Interviewer: What surface of the target does this antibody Fv cover?

Designer: An arginine-rich face of archaeal NusA, a probable transcription termination protein, where helices, loops and a strand offer hydrophobic patches among the charges. Every structure and binding outcome here is computed, not measured.

Interviewer: The target sequence is: MRKVVLDTKTMQTIALFEKQTRAAIKDCIVTDDQVVFIVEEGEIAKAIGKGGSNVRELERRLRKRIRVIEFSPTLERFVLNVISPLEVKSIRVDGDKVFLDAKDLKTRGLLIGRGASNLRFFESIIKRYYPIEELRVS

The starting heavy and light chains are: VH: EVQLVQSGAEVKKPGASVKVSCKASGYNFFDYDIHWVRQAPGQGLEWIGGIYPRYGVTVYRRKFQGRVTMTADTSTSTVYMELSSLRSEDTAVYYCARILFSGSNPVWGQGTLVTVSS VL: DVQVTQSPSSLSASVGDRVTITCRSSQSVLDEDGGNYLSWYLHKPGKAPQLLIYEASKRASGVPDRFSGSGSGTDFTLTISSLQPEDFATYYCMQNLETPWTFGQGTKVEIK

How do we name residues?

Designer: Numbering runs sequentially along each chain, without an antibody numbering scheme. Binder residues are marked heavy or light; all others are the target's.

Interviewer: If I introduce leucine in place of heavy Tyr52 and phenylalanine in place of heavy Tyr55, does predicted binding go down?

Designer: No, it holds steady. In CDR-H2, heavy Tyr52 lies against Val55, Glu59 and Arg65, and heavy Tyr55 against Ile48 and Val55. They hydrogen-bond to the backbones of Ile66 and Val68, respectively. Leucine keeps only Val55, and phenylalanine only Ile48. The pose shifts, and new contacts, including heavy Tyr32 against Arg65, may compensate. The start remains the working design.

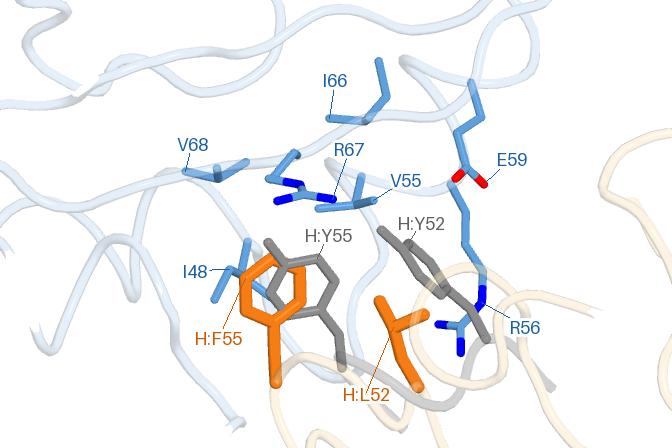
Leucine in place of heavy Tyr52 and phenylalanine in place of heavy Tyr55, old side chains gray and new orange, with target Ile48, Val55, Ile66 and Val68 in blue. Each close-up shows one of several predicted models, with close polar atoms joined by dashes; a bond that most other predictions lack is treated as absent in the text.

Interviewer: Would asparagine in place of heavy Arg54 make binding worse or better?

Designer: Far worse, by prediction. The arginine rests against Arg67 despite their like charges and hydrogen-bonds to the Ser84 backbone. Asparagine yields no reliable pose, so I can only suggest that it is too small and polar to pack there.

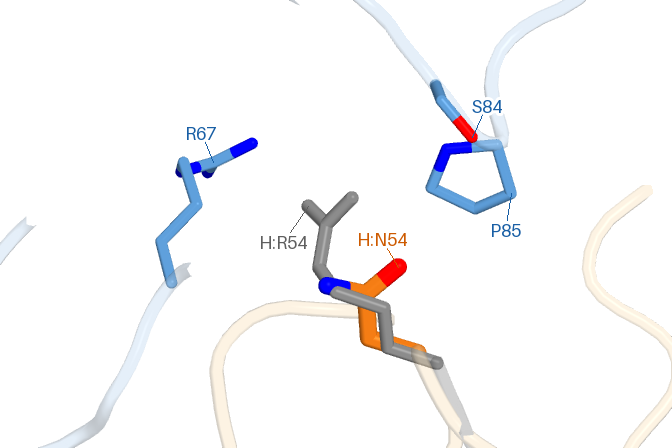
Asparagine in place of heavy Arg54, with target Arg67, Ser84 and Pro85.

Interviewer: Does leucine in place of heavy Tyr55 weaken or strengthen the grip?

Designer: It greatly weakens the predicted grip. No dependable placement emerges, perhaps because leucine lacks both the ring that covers Ile48 and Val55 and the hydroxyl that reaches Val68.

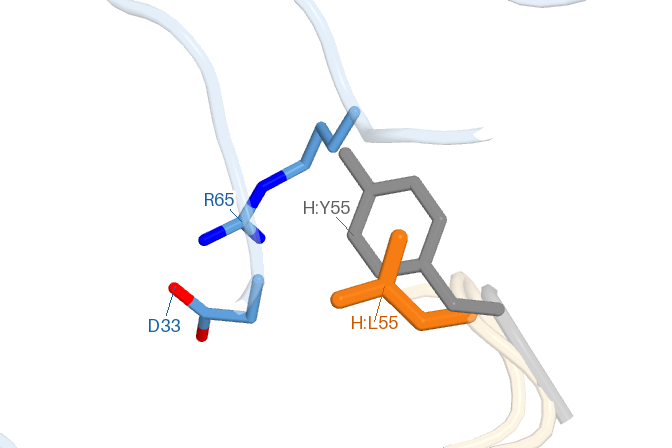
Leucine in place of heavy Tyr55, the old binder overlaid on the new pose, with target Asp33 and Arg65.

Interviewer: Does the antibody bind better with proline in place of heavy Thr58?

Designer: Yes, it is predicted to. Threonine only grazes Arg56, and proline only grazes Gly51, so contacts don't explain the gain. Proline restricts the backbone and may steady CDR-H2. This becomes the working design.

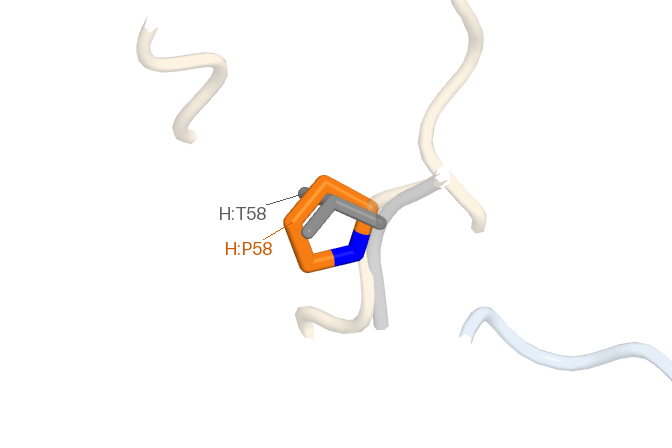
Proline in place of heavy Thr58, the old binder overlaid on the new pose.

Interviewer: Does the variant with glutamine in place of heavy Asp31 and aspartate in place of light Tyr37 show enhanced affinity?

Designer: No, computed affinity is sharply diminished. Heavy Asp31, in CDR-H1, forms a salt bridge with Arg65; glutamine offers only hydrogen bonds, to Gln34 and Arg65. Light Tyr37, in CDR-L1, leans on Arg60 and hydrogen-bonds to Arg63; aspartate trades those for a salt bridge with Arg63. This round cannot apportion the loss.

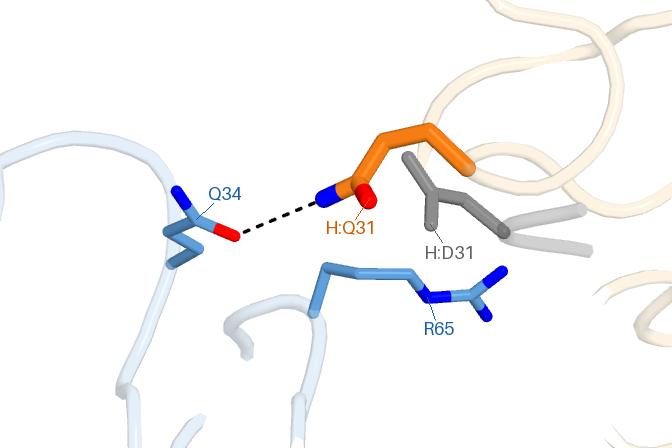
Glutamine in place of heavy Asp31, with target Gln34 and Arg65.

Interviewer: Do tryptophan in place of heavy Tyr32 and tyrosine in place of heavy Arg54 give better affinity than the working design has?

Designer: No, poorer predicted affinity. Tryptophan meets Arg65 as the old ring does. The new tyrosine removes a like charge beside Arg67 and contacts Arg67 and Pro85, but loses the Ser84 bond. Either replacement could be responsible.

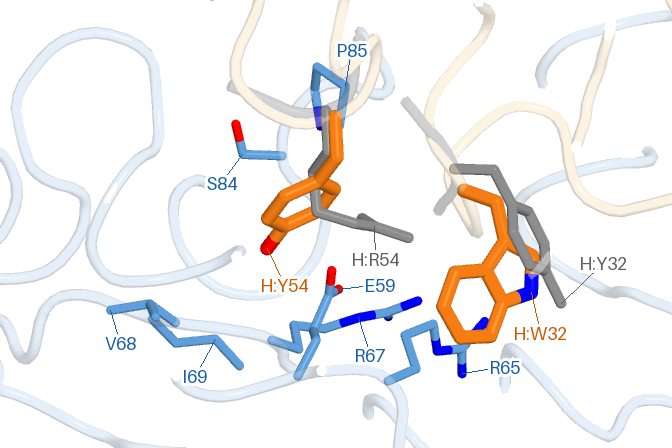
Tryptophan in place of heavy Tyr32 and tyrosine in place of heavy Arg54, with target Arg65, Arg67, Ser84 and Pro85.

Interviewer: If I introduce histidine in place of heavy Phe101, does binding go down?

Designer: No, modelled binding holds steady. This CDR-H3 phenylalanine sits against Glu59, Arg60 and Arg63. Histidine contacts Arg56 and Glu59 and hydrogen-bonds to the latter, apparently an even trade. Phenylalanine stays.

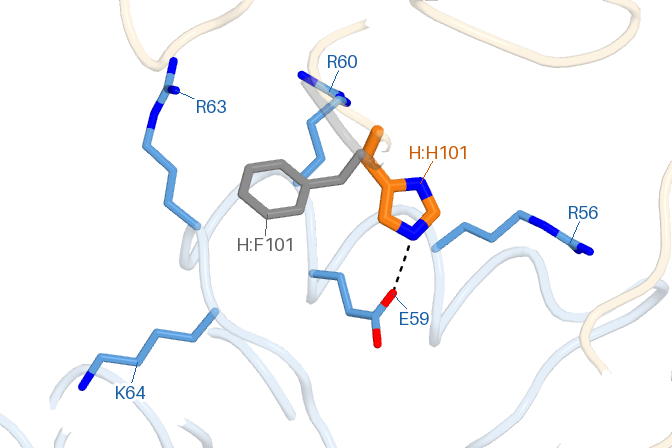
Histidine in place of heavy Phe101, with target Arg56, Glu59, Arg60 and Arg63.

Interviewer: Hypothetically, would lysine in place of heavy Asp31 make binding worse or better?

Designer: Much worse, in the prediction. The salt bridge with Arg65 gives way to a backbone hydrogen bond, and heavy Arg54 loses its bond to Ser84. Together with the glutamine variant, this suggests that negative charge matters beside Arg65.

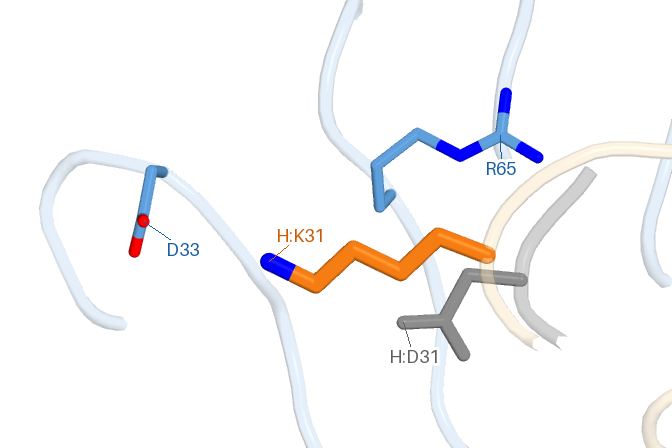
Lysine in place of heavy Asp31, with target Asp33 and Arg65.

Interviewer: Does phenylalanine in place of heavy Tyr55, by itself, weaken or strengthen the grip?

Designer: It weakens the computed grip severely, leaving the pose uncertain. Only the hydroxyl is removed, which points to the Val68 backbone bond. Yet phenylalanine is tolerated in the first round, alongside heavy Leu52 and in a shifted pose, so that need seems to depend on context.

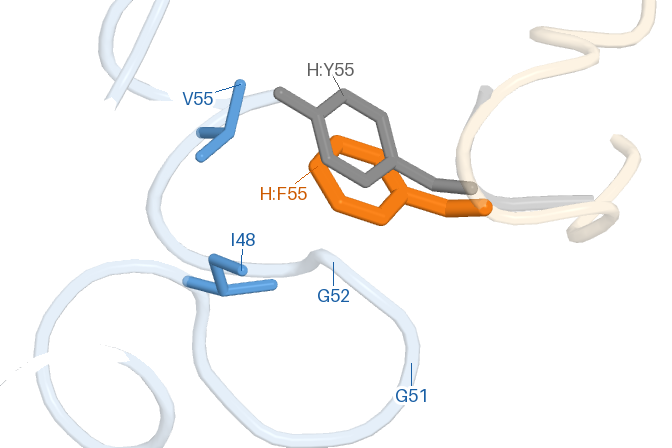
Phenylalanine in place of heavy Tyr55, the old binder overlaid on the new pose, with target Ile48 and Val55.

Interviewer: Does the antibody bind better with tryptophan in place of heavy Phe101?

Designer: No, it is predicted to bind far worse. Both rings contact Glu59, Arg60 and Arg63, so the contacts leave this unexplained. Since histidine is tolerated, the double ring may simply be too bulky.

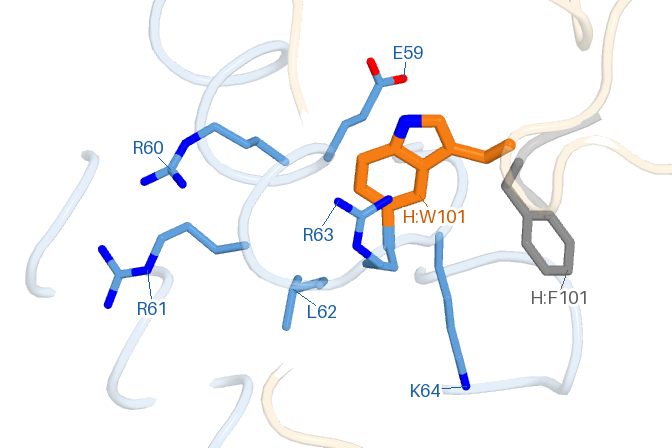
Tryptophan in place of heavy Phe101, the old binder overlaid on the new pose, with target Glu59, Arg60 and Arg63.

Interviewer: Is affinity enhanced with serine in place of heavy Asp33 and leucine in place of heavy Tyr55?

Designer: No, expected affinity is greatly diminished, and no trustworthy pose results. Serine cannot reproduce the CDR-H1 aspartate's salt bridge with Arg56. But this leucine is already damaging alone, so serine's share is unknown.

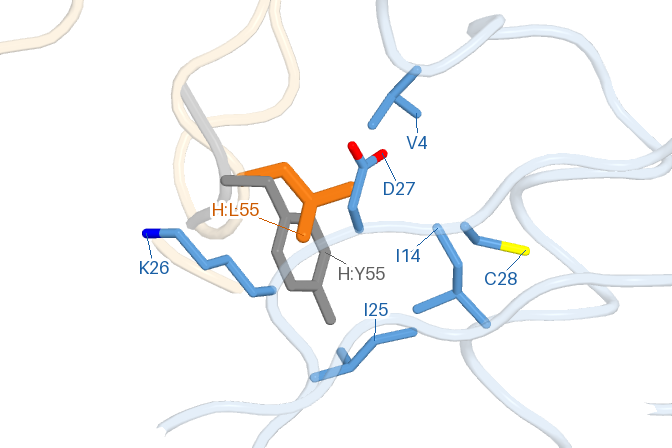
Leucine in place of heavy Tyr55, the old binder overlaid on the new pose, with target Ile14, Ile25 and Lys26.

Interviewer: Does tyrosine in place of light Gly35 give better affinity than the working design has?

Designer: Yes, far better predicted affinity. This CDR-L1 glycine makes no lasting contact, whereas tyrosine lies against Arg63, and aromatic rings suit arginine's flat, charged end. Light Glu32 also gains a salt bridge with Arg60, and light Leu97 settles against that arginine. All may contribute, and the tyrosine joins the working design.

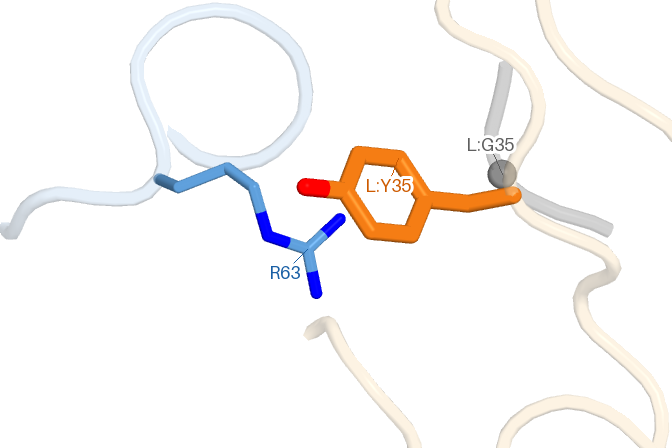
Tyrosine in place of light Gly35, with target Arg63.

Interviewer: So if I introduce leucine in place of heavy Arg54, does binding go down?

Designer: No, it holds steady in the prediction. Leucine stays against Arg67, shedding both the like charge and the Ser84 bond. Set beside asparagine, this suggests that packing matters more than that bond, though the tyrosine variant shows packing is no guarantee. Arginine stays.

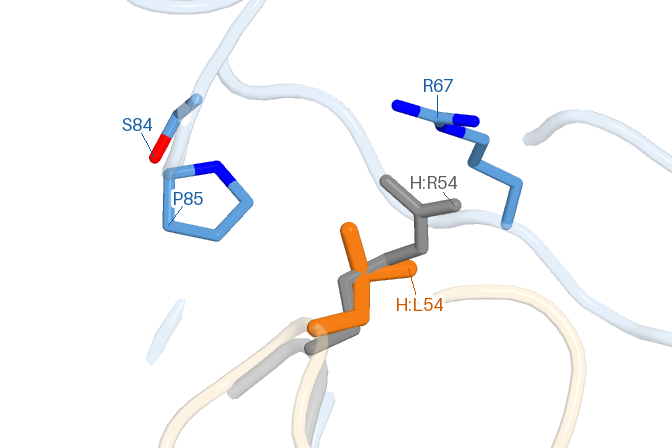
Leucine in place of heavy Arg54, with target Arg67, Ser84 and Pro85.

Interviewer: Would tyrosine in place of heavy Val57 make binding worse or better?

Designer: Worse, as modelled. This CDR-H2 valine fits against Ile48 and Gly51. Tyrosine keeps both and adds Gly52 and a backbone hydrogen bond to Arg56, so lost contacts aren't the explanation. A large ring may fit awkwardly beside this glycine loop.

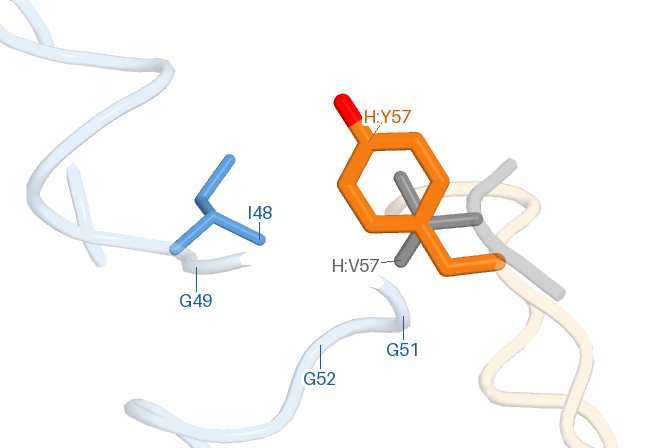
Tyrosine in place of heavy Val57, with target Ile48, Gly51 and Gly52.

Interviewer: Does it bind better with leucine in place of heavy Phe30 and aspartate in place of heavy Ser102?

Designer: Yes, predicted binding is better. In CDR-H1, leucine covers Pro85 and Leu86 as phenylalanine does. In CDR-H3, aspartate, like serine, only brushes Arg63, though its charge may suit that neighbourhood. Elsewhere, heavy Val59 reaches Gly51 and light Thr99 reaches Arg56, while heavy Asp33 loses its salt bridge and heavy Arg54 its Ser84 bond. Neither replacement can take sole credit, and both enter the working design.

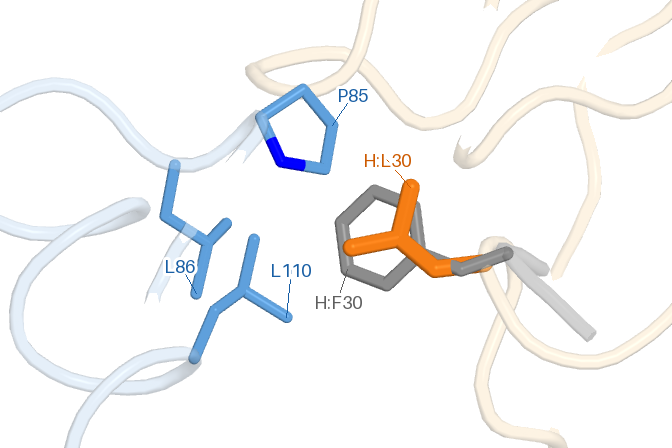
Leucine in place of heavy Phe30, with target Pro85, Leu86 and Leu110.

Interviewer: Does the variant with glutamate in place of heavy Asp102 show enhanced affinity?

Designer: No, computed affinity is comparable. Both acids only skim Arg63, and the extra length brings no evident benefit. Aspartate stays.

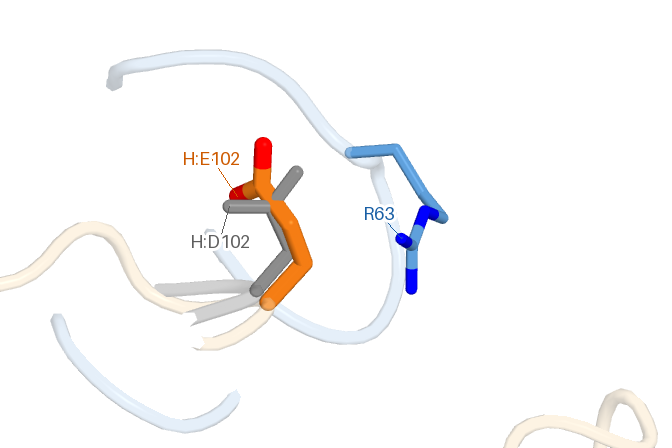
Glutamate in place of heavy Asp102, with target Arg63.

Interviewer: Which design comes out best overall?

Designer: The one carrying heavy Leu30, heavy Pro58, heavy Asp102 and light Tyr35. It is predicted to bind far better than the start, with a confidently modelled interface. Its sequence is: VH: EVQLVQSGAEVKKPGASVKVSCKASGYNFLDYDIHWVRQAPGQGLEWIGGIYPRYGVPVYRRKFQGRVTMTADTSTSTVYMELSSLRSEDTAVYYCARILFDGSNPVWGQGTLVTVSS VL: DVQVTQSPSSLSASVGDRVTITCRSSQSVLDEDGYNYLSWYLHKPGKAPQLLIYEASKRASGVPDRFSGSGSGTDFTLTISSLQPEDFATYYCMQNLETPWTFGQGTKVEIK

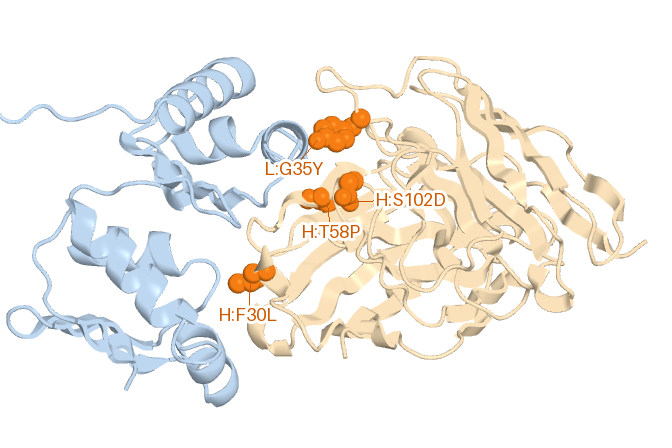
The whole final complex, target pale blue and binder pale orange, with side chains that differ from the start as orange spheres.

Interviewer: What does this target want from a binder?

Designer: The predictions favor meeting its arginines with acids and rings. Heavy Asp31 pairs with Arg65 and Arg67, and light-chain acids pair with Arg60, Arg61 and Arg63. Light Tyr35, light Tyr37 and heavy Phe101 gather around Arg63.

On the hydrophobic patches, they favor heavy Tyr55 over Ile48 and Val55, with its hydroxyl reaching the Val68 backbone, compact heavy Val57 beside it, and a nonpolar side chain at heavy position 30 against Pro85 and Leu86. Proline suits heavy position 58, and arginine or leucine serves at heavy position 54.

They argue against lysine at heavy position 31, asparagine at heavy 54, a lone change to leucine or phenylalanine at heavy 55, tyrosine at heavy 57 and tryptophan at heavy 101. Added bulk is favored where light Gly35 leaves Arg63 within reach, but not at those last two positions, where a smaller side chain already meets the target.